# Minibinder variants against a type I restriction modification DNA specificity domain-containing protein

The target was a type I restriction modification DNA specificity domain-containing protein.

Target sequence: MNKIKLKKIARSNLYSYNLKEDNWEYINYLDTGNITMNHINEIQHINLRVEKLPSRAKRKVRYNNIIYSTVRPSQKHFGIIKNILPNFLVSTGFVVLEIDPLKADADFIYYFLT

Starting binder sequence: NFYEMFLTQKDISLFARLALRRGYRVGLDVEEDENGNTVLVVEVYREDASEKELQELFDKFMRKRAQQ

In silico complex, binder last:
């Protein structure tokens, strides 16, 4: 009796690496364990000429997308994208949220997610 | 209380701001609904909140939302 929940279907996971069309020769890959509270520990550079694309390396991002890991949420693997590296992919372990700037401030939403 | 309603992202932002001004904690979480959709869940919480105070918060939100 001391809480209210409001629900909204989110715009999420809108852009994916296309194995057939993208044909990138390398990726910069962010796995869930390599970001904590918007601090990136490591971006993995993977040369696809010599290594296989990691199975979870599928989600593309855009400026102001929010990435939020739903697996083990106490580990605080979340962030907001302000810089996009070339050939950048994030793990399918993230939900990638897109906030419509005409309807809400992504920084405000990110602040309250975290 | 649990309210299922169509909300814009702007509505979520408004609700959170109104709640914070009144001393509520605001959480925003991500869930999956029964159809597999990603769902943003706004939760406002205050341990000492009465049902009346919660209703007043919700009513204020609905009035402000309608003015947009």

All structures and outcomes here were computed, with each verdict resting on a model's assessment of the predicted interface and none on an experiment.

## Trial 1: Val41Leu

Val41, in the binder's third strand, lay against target Lys5 and Lys7. With leucine there, predicted affinity was lower, so the starting design remained the parent sequence (the best so far, on which each swap was made). The variant could not be placed reliably on the target; the longer side chain may have fitted poorly between the lysines.

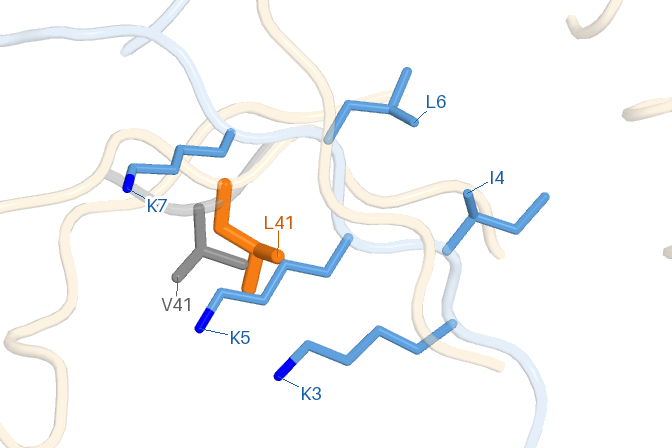
Val41Leu, with the old side chain in gray, the new one in orange and target residues Lys3 to Lys7 in blue. The close-ups each come from a single predicted structure, whose polar contacts are dashed; the description keeps to bonds found in a majority of the models.

## Trial 2: Glu43Lys

Glu43, further along that strand, formed a salt bridge with target Lys3 and also touched Lys5. Reversing its charge was predicted to diminish binding, and the swap was dropped. No dependable complex emerged, plausibly because attraction to this lysine-rich stretch had become repulsion.

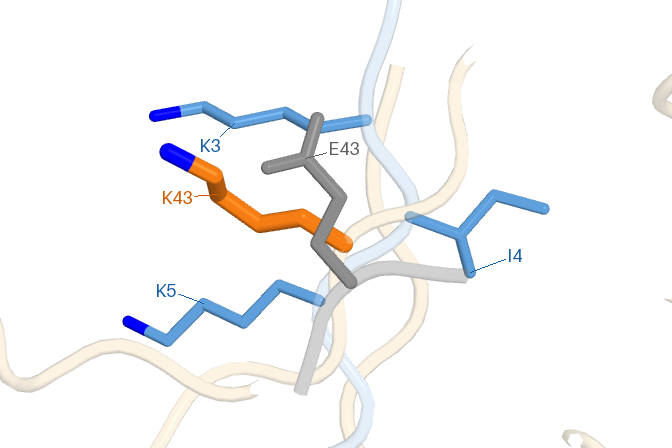
Glu43Lys beside target Lys3, Ile4 and Lys5.

## Trial 3: Val39Leu

Val39, also in the third strand, rested on target Lys7. Leucine was predicted to boost binding and entered the parent sequence. Leu39 contacted target Ile9 instead, probably a better hydrophobic partner. Binder Met5 gained a backbone hydrogen bond to target Lys7, while binder Gln9 shifted its hydrogen bonding from target Asp100 to Lys103 and Asp105, so the benefit may not have been purely local.

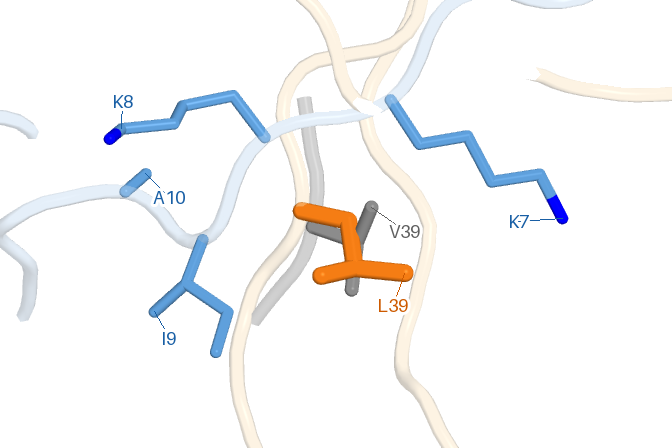
Val39Leu with target Lys7, Lys8, Ile9 and Ala10.

## Trial 4: Tyr45His

Tyr45, at the end of the third strand, touched target Asn2 and Lys3. Histidine left predicted affinity about the same and was not adopted. It kept both contacts and added a hydrogen bond to Asn2, a gain perhaps offset by contacts lost at binder Asn1 and Phe2.

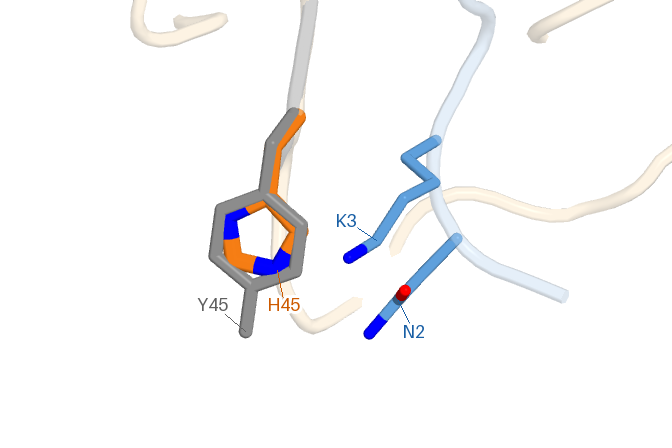
Tyr45His next to target Asn2 and Lys3.

## Trial 5: Asn1Gln

The binder's first residue, Asn1, made a backbone hydrogen bond with target Lys5. Lengthening it to glutamine had little effect on predicted binding, and the parent sequence stood. Gln1 only grazed target Lys3, Ile4 and Lys5, suggesting that the terminal bond mattered little.

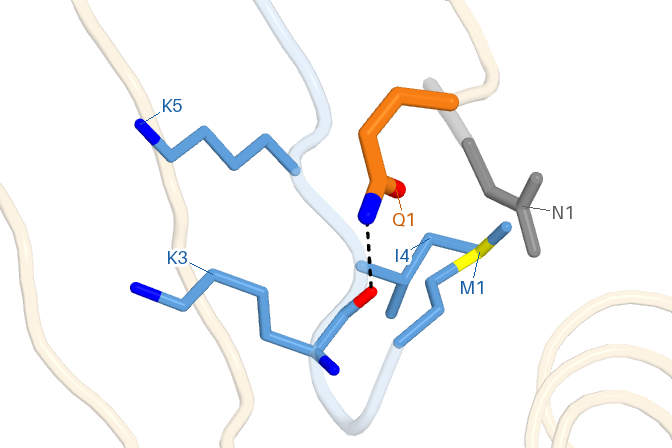
Asn1Gln with target Met1, Lys3, Ile4 and Lys5.

## Trial 6: Leu40Asp

Leu40, in the third strand, paired its backbone with target Lys8 and set its side chain against Ala10. Predicted affinity was far lower with aspartate, so leucine stayed. The model found no convincing bound arrangement, likely reflecting the cost of burying a charge against a nonpolar surface.

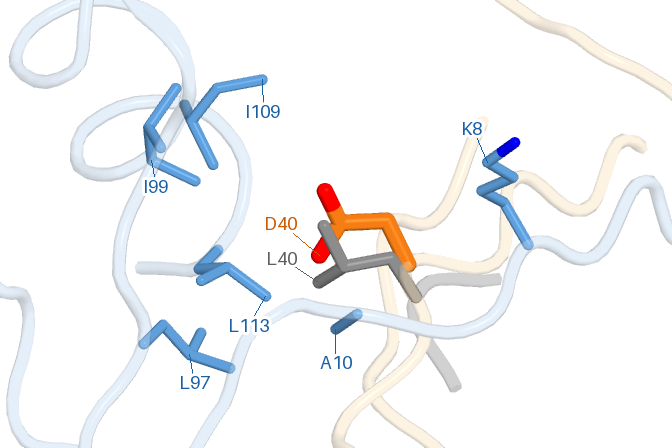
Leu40Asp laid onto the earlier design's pose, with target Lys8, Ala10, Leu97, Ile99, Ile109 and Leu113.

## Trial 7: Asn37Gln

Asn37, at the start of the third strand, leaned on target Ile9. The swap to glutamine lowered predicted affinity and was discarded. Gln37 made only glancing contact with Ile9, as though the extra methylene had pushed the amide out of a snug fit.

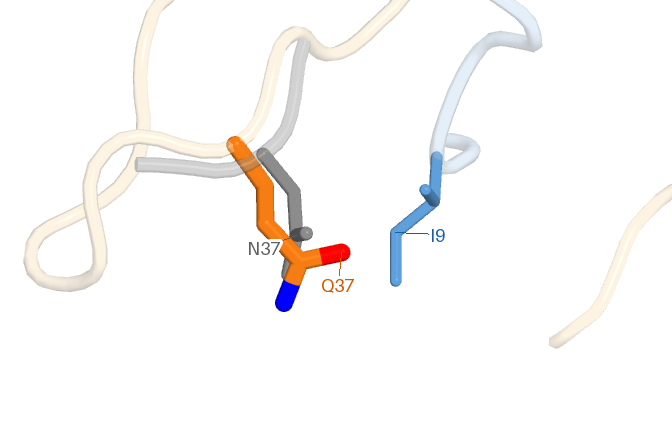
Asn37Gln beside target Ile9.

## Trial 8: Tyr3Asp

Tyr3, in the first strand, covered target Ile4 and Leu6 and made backbone hydrogen bonds with Lys5 and Lys7. Aspartate was predicted to diminish binding and was not kept. Asp3 held no consistent contact, and binder Asn1 and Met5 also lost their backbone bonds to the target. The ring had probably anchored this strand on the two hydrophobic side chains.

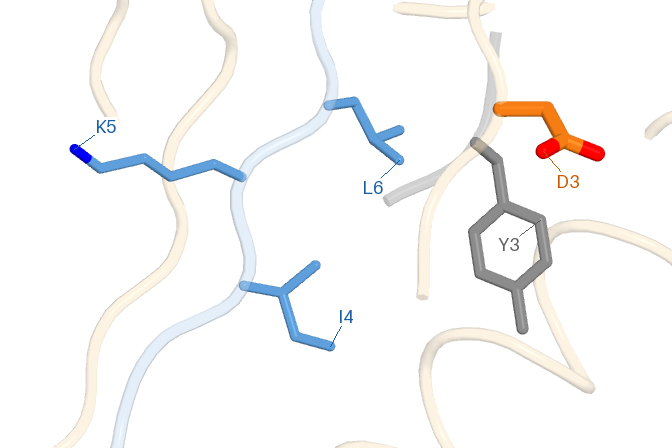
Tyr3Asp with target Ile4, Lys5 and Leu6.

## Trial 9: Leu28Phe

Leu28, in the second strand, sat against Ile109, Phe112 and Leu113 of the target's helix. Phenylalanine gave much lower predicted affinity, leaving the parent sequence unchanged. Its position on the target was uncertain, but a broad, rigid ring may have been too bulky for this patch.

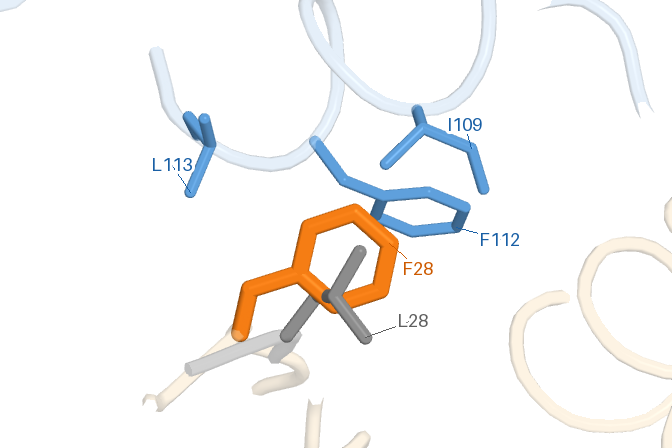
Leu28Phe with target Ile109, Phe112 and Leu113.

## Trial 10: Val44Ala

Val44, in the third strand, shared a backbone hydrogen bond with target Ile4. Predicted affinity was higher with alanine, which was carried forward. The bond persisted, and distant binder Thr38 gained contact with target Val95. A smaller side chain may have let the strands settle, though the contacts offered no clear explanation.

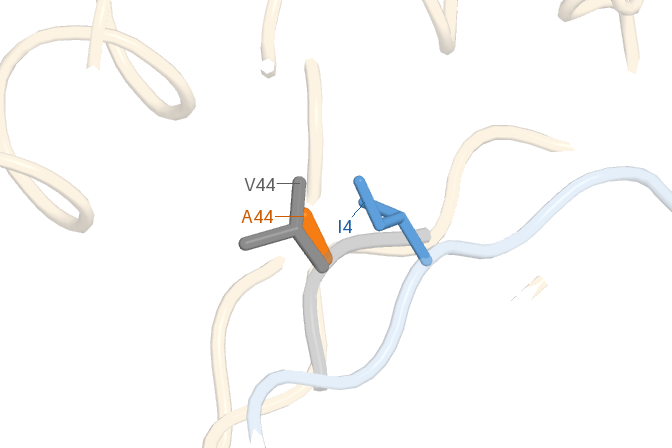
Val44Ala beside target Ile4.

## Trial 11: Glu31Arg

Glu31, in the second strand, formed salt bridges with target Lys5 and Lys7. Arginine was predicted to diminish binding sharply and was rejected. It put a positive charge near Lys5, and binder Asp29 lost its hydrogen bond to target Tyr68. As at position 43, trading attraction for repulsion was the likely cause.

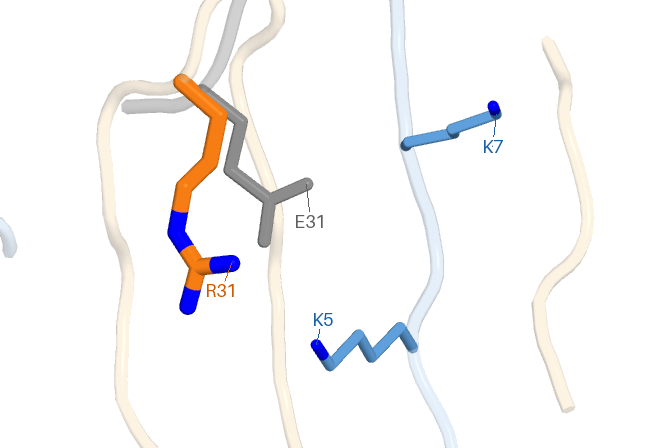
Glu31Arg with target Lys5 and Lys7.

## Trial 12: Asn1Gln

Asn1 still bonded to the backbone of target Lys5 when glutamine was tried again, now alongside binder Ala44. Predicted affinity hardly moved, and asparagine stayed. This time Gln1 kept the bond, which needs no particular side chain.

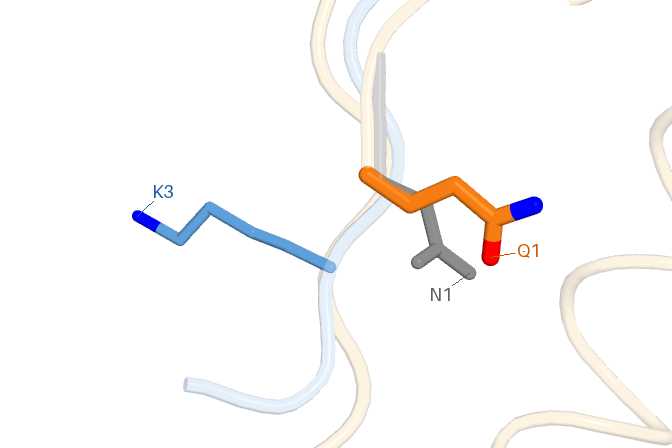
Asn1Gln near target Lys3.

## Trial 13: Ala49Asn

Ala49, in the loop after the third strand, only brushed target Met1 and Asn2. With asparagine, predicted affinity was far lower, and the swap was dropped. Asn49 bonded to the backbone of target Asn2, while binder Arg46 lost its backbone bond to that residue and binder Tyr45 lost contact with it. The new amide may have competed with the existing strand pairing.

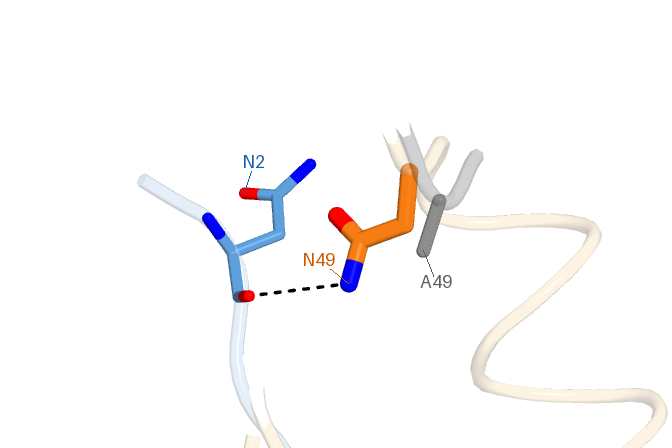
Ala49Asn beside target Asn2.

## Trial 14: Tyr45Asn

Binder Tyr45 still lay against target Asn2 and Lys3. Swapping it for asparagine made no appreciable difference to predicted binding, so tyrosine remained. Asn45 touched only Lys3, suggesting that the ring was dispensable.

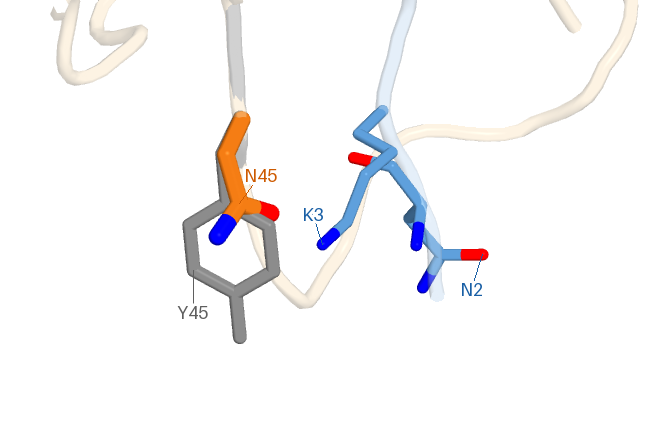
Tyr45Asn with target Asn2 and Lys3.

## Trial 15: Leu28Met

Binder Leu28, against target Ile109, Phe112 and Leu113, was next changed to methionine. This swap was predicted to boost binding and joined the parent sequence. Met28 kept the same partners, while binder Val30 reached target Thr70 and binder Leu40 reached target Leu113. A flexible, unbranched chain probably adapted to the patch better than leucine or the rigid phenylalanine.

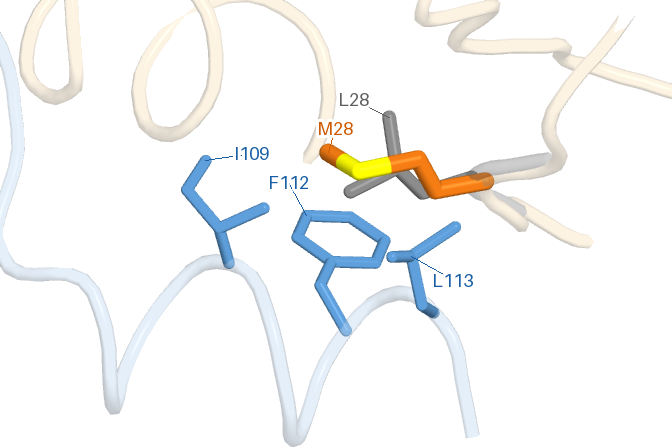
Leu28Met with target Ile109, Phe112 and Leu113.

## Trial 16: Tyr45Val

In the new parent sequence, Tyr45 contacted only target Lys3. Predicted affinity was essentially level with valine, which was not taken forward. Val45 kept that contact, and together with histidine and asparagine it pointed to a tolerant position.

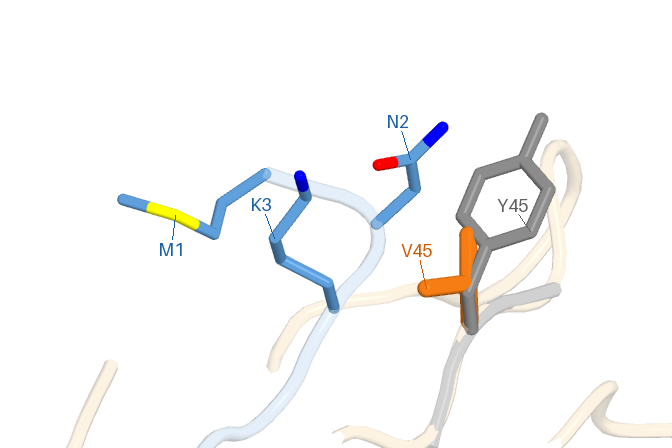
Tyr45Val with target Met1, Asn2 and Lys3.

## Trial 17: Gln9Leu

Gln9, in the binder's first helix, hydrogen-bonded to the backbones of target Lys103 and Asp105 and touched Ala104 and Phe108. Leucine was predicted to diminish binding greatly and was discarded. Leu9 lay against target Lys8, Ile99, Lys103 and Ala104 without either bond, and binder Met5 lost its hold on target Leu6 and Lys7. Nonpolar contact apparently could not replace the amide's polar anchoring.

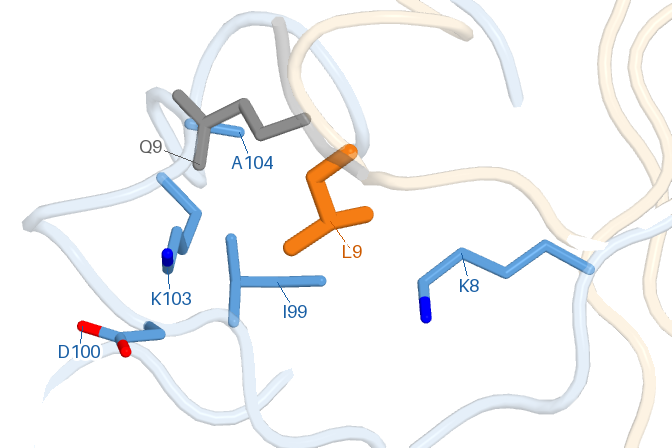
Gln9Leu, with the old binder laid onto the new pose, among target Lys8, Ile99, Asp100, Lys103 and Ala104.

## Trial 18: Phe6Asp

Phe6, in the loop before the first helix, rested on target Lys103. Aspartate gave higher predicted affinity and was retained. Asp6 still touched Lys103 and formed salt bridges with it and target Lys8. A carboxylate likely suited this pair of positive charges better than a ring did.

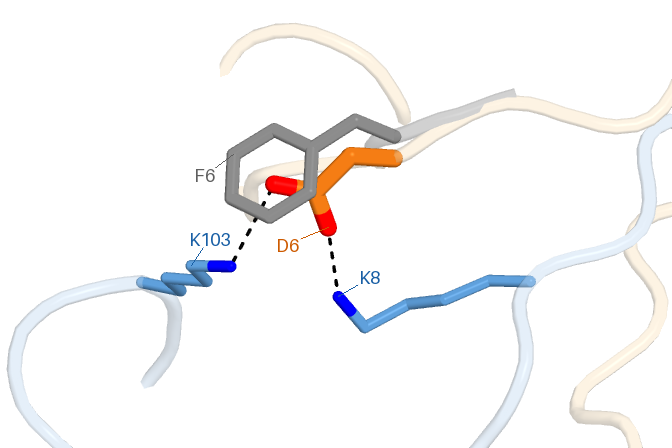
Phe6Asp with target Lys8 and Lys103.

## Phe6Asp/Leu28Met/Val39Leu/Val44Ala

The best design of the series combined these four swaps. Its predicted affinity was far higher than that of the start, and its interface was modelled with confidence.

Final binder sequence: NFYEMDLTQKDISLFARLALRRGYRVGMDVEEDENGNTLLVVEAYREDASEKELQELFDKFMRKRAQQ

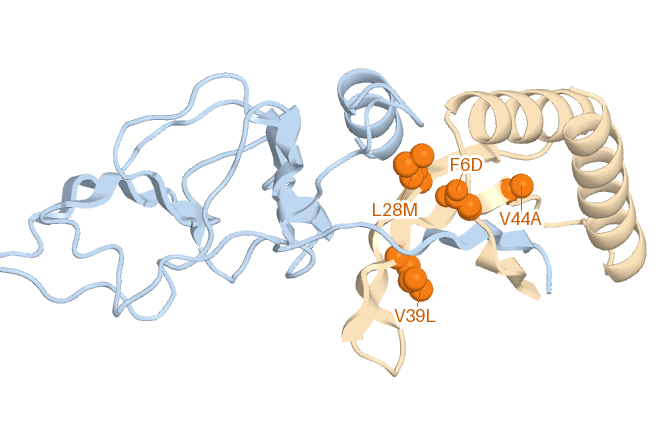
The whole final complex, with the target in pale blue, the binder in pale orange and the Phe6Asp/Leu28Met/Val39Leu/Val44Ala side chains as orange spheres.

## What the predictions favored for this target

The predictions favored a binder whose first and third strands paired with the backbone of the target's N-terminal strand. Along that pairing, the preferred binder residues were an aromatic Tyr3, hydrophobic leucines at 39 and 40, a compact Val41 and a small Ala44. The target's lysines called for acidic partners at binder positions 6, 31 and 43. Its hydrophobic helix was best met by a flexible methionine at binder position 28, and the preceding target loop by a hydrogen-bonding glutamine at binder position 9. Binder positions 1 and 45 tolerated every swap tried.

On the same predictions, a binder should avoid positive charge at 31 or 43, aspartate at 3 or 40, leucine at 9, a bulky ring at 28, and the longer side chains tried at 37, 41 and 49.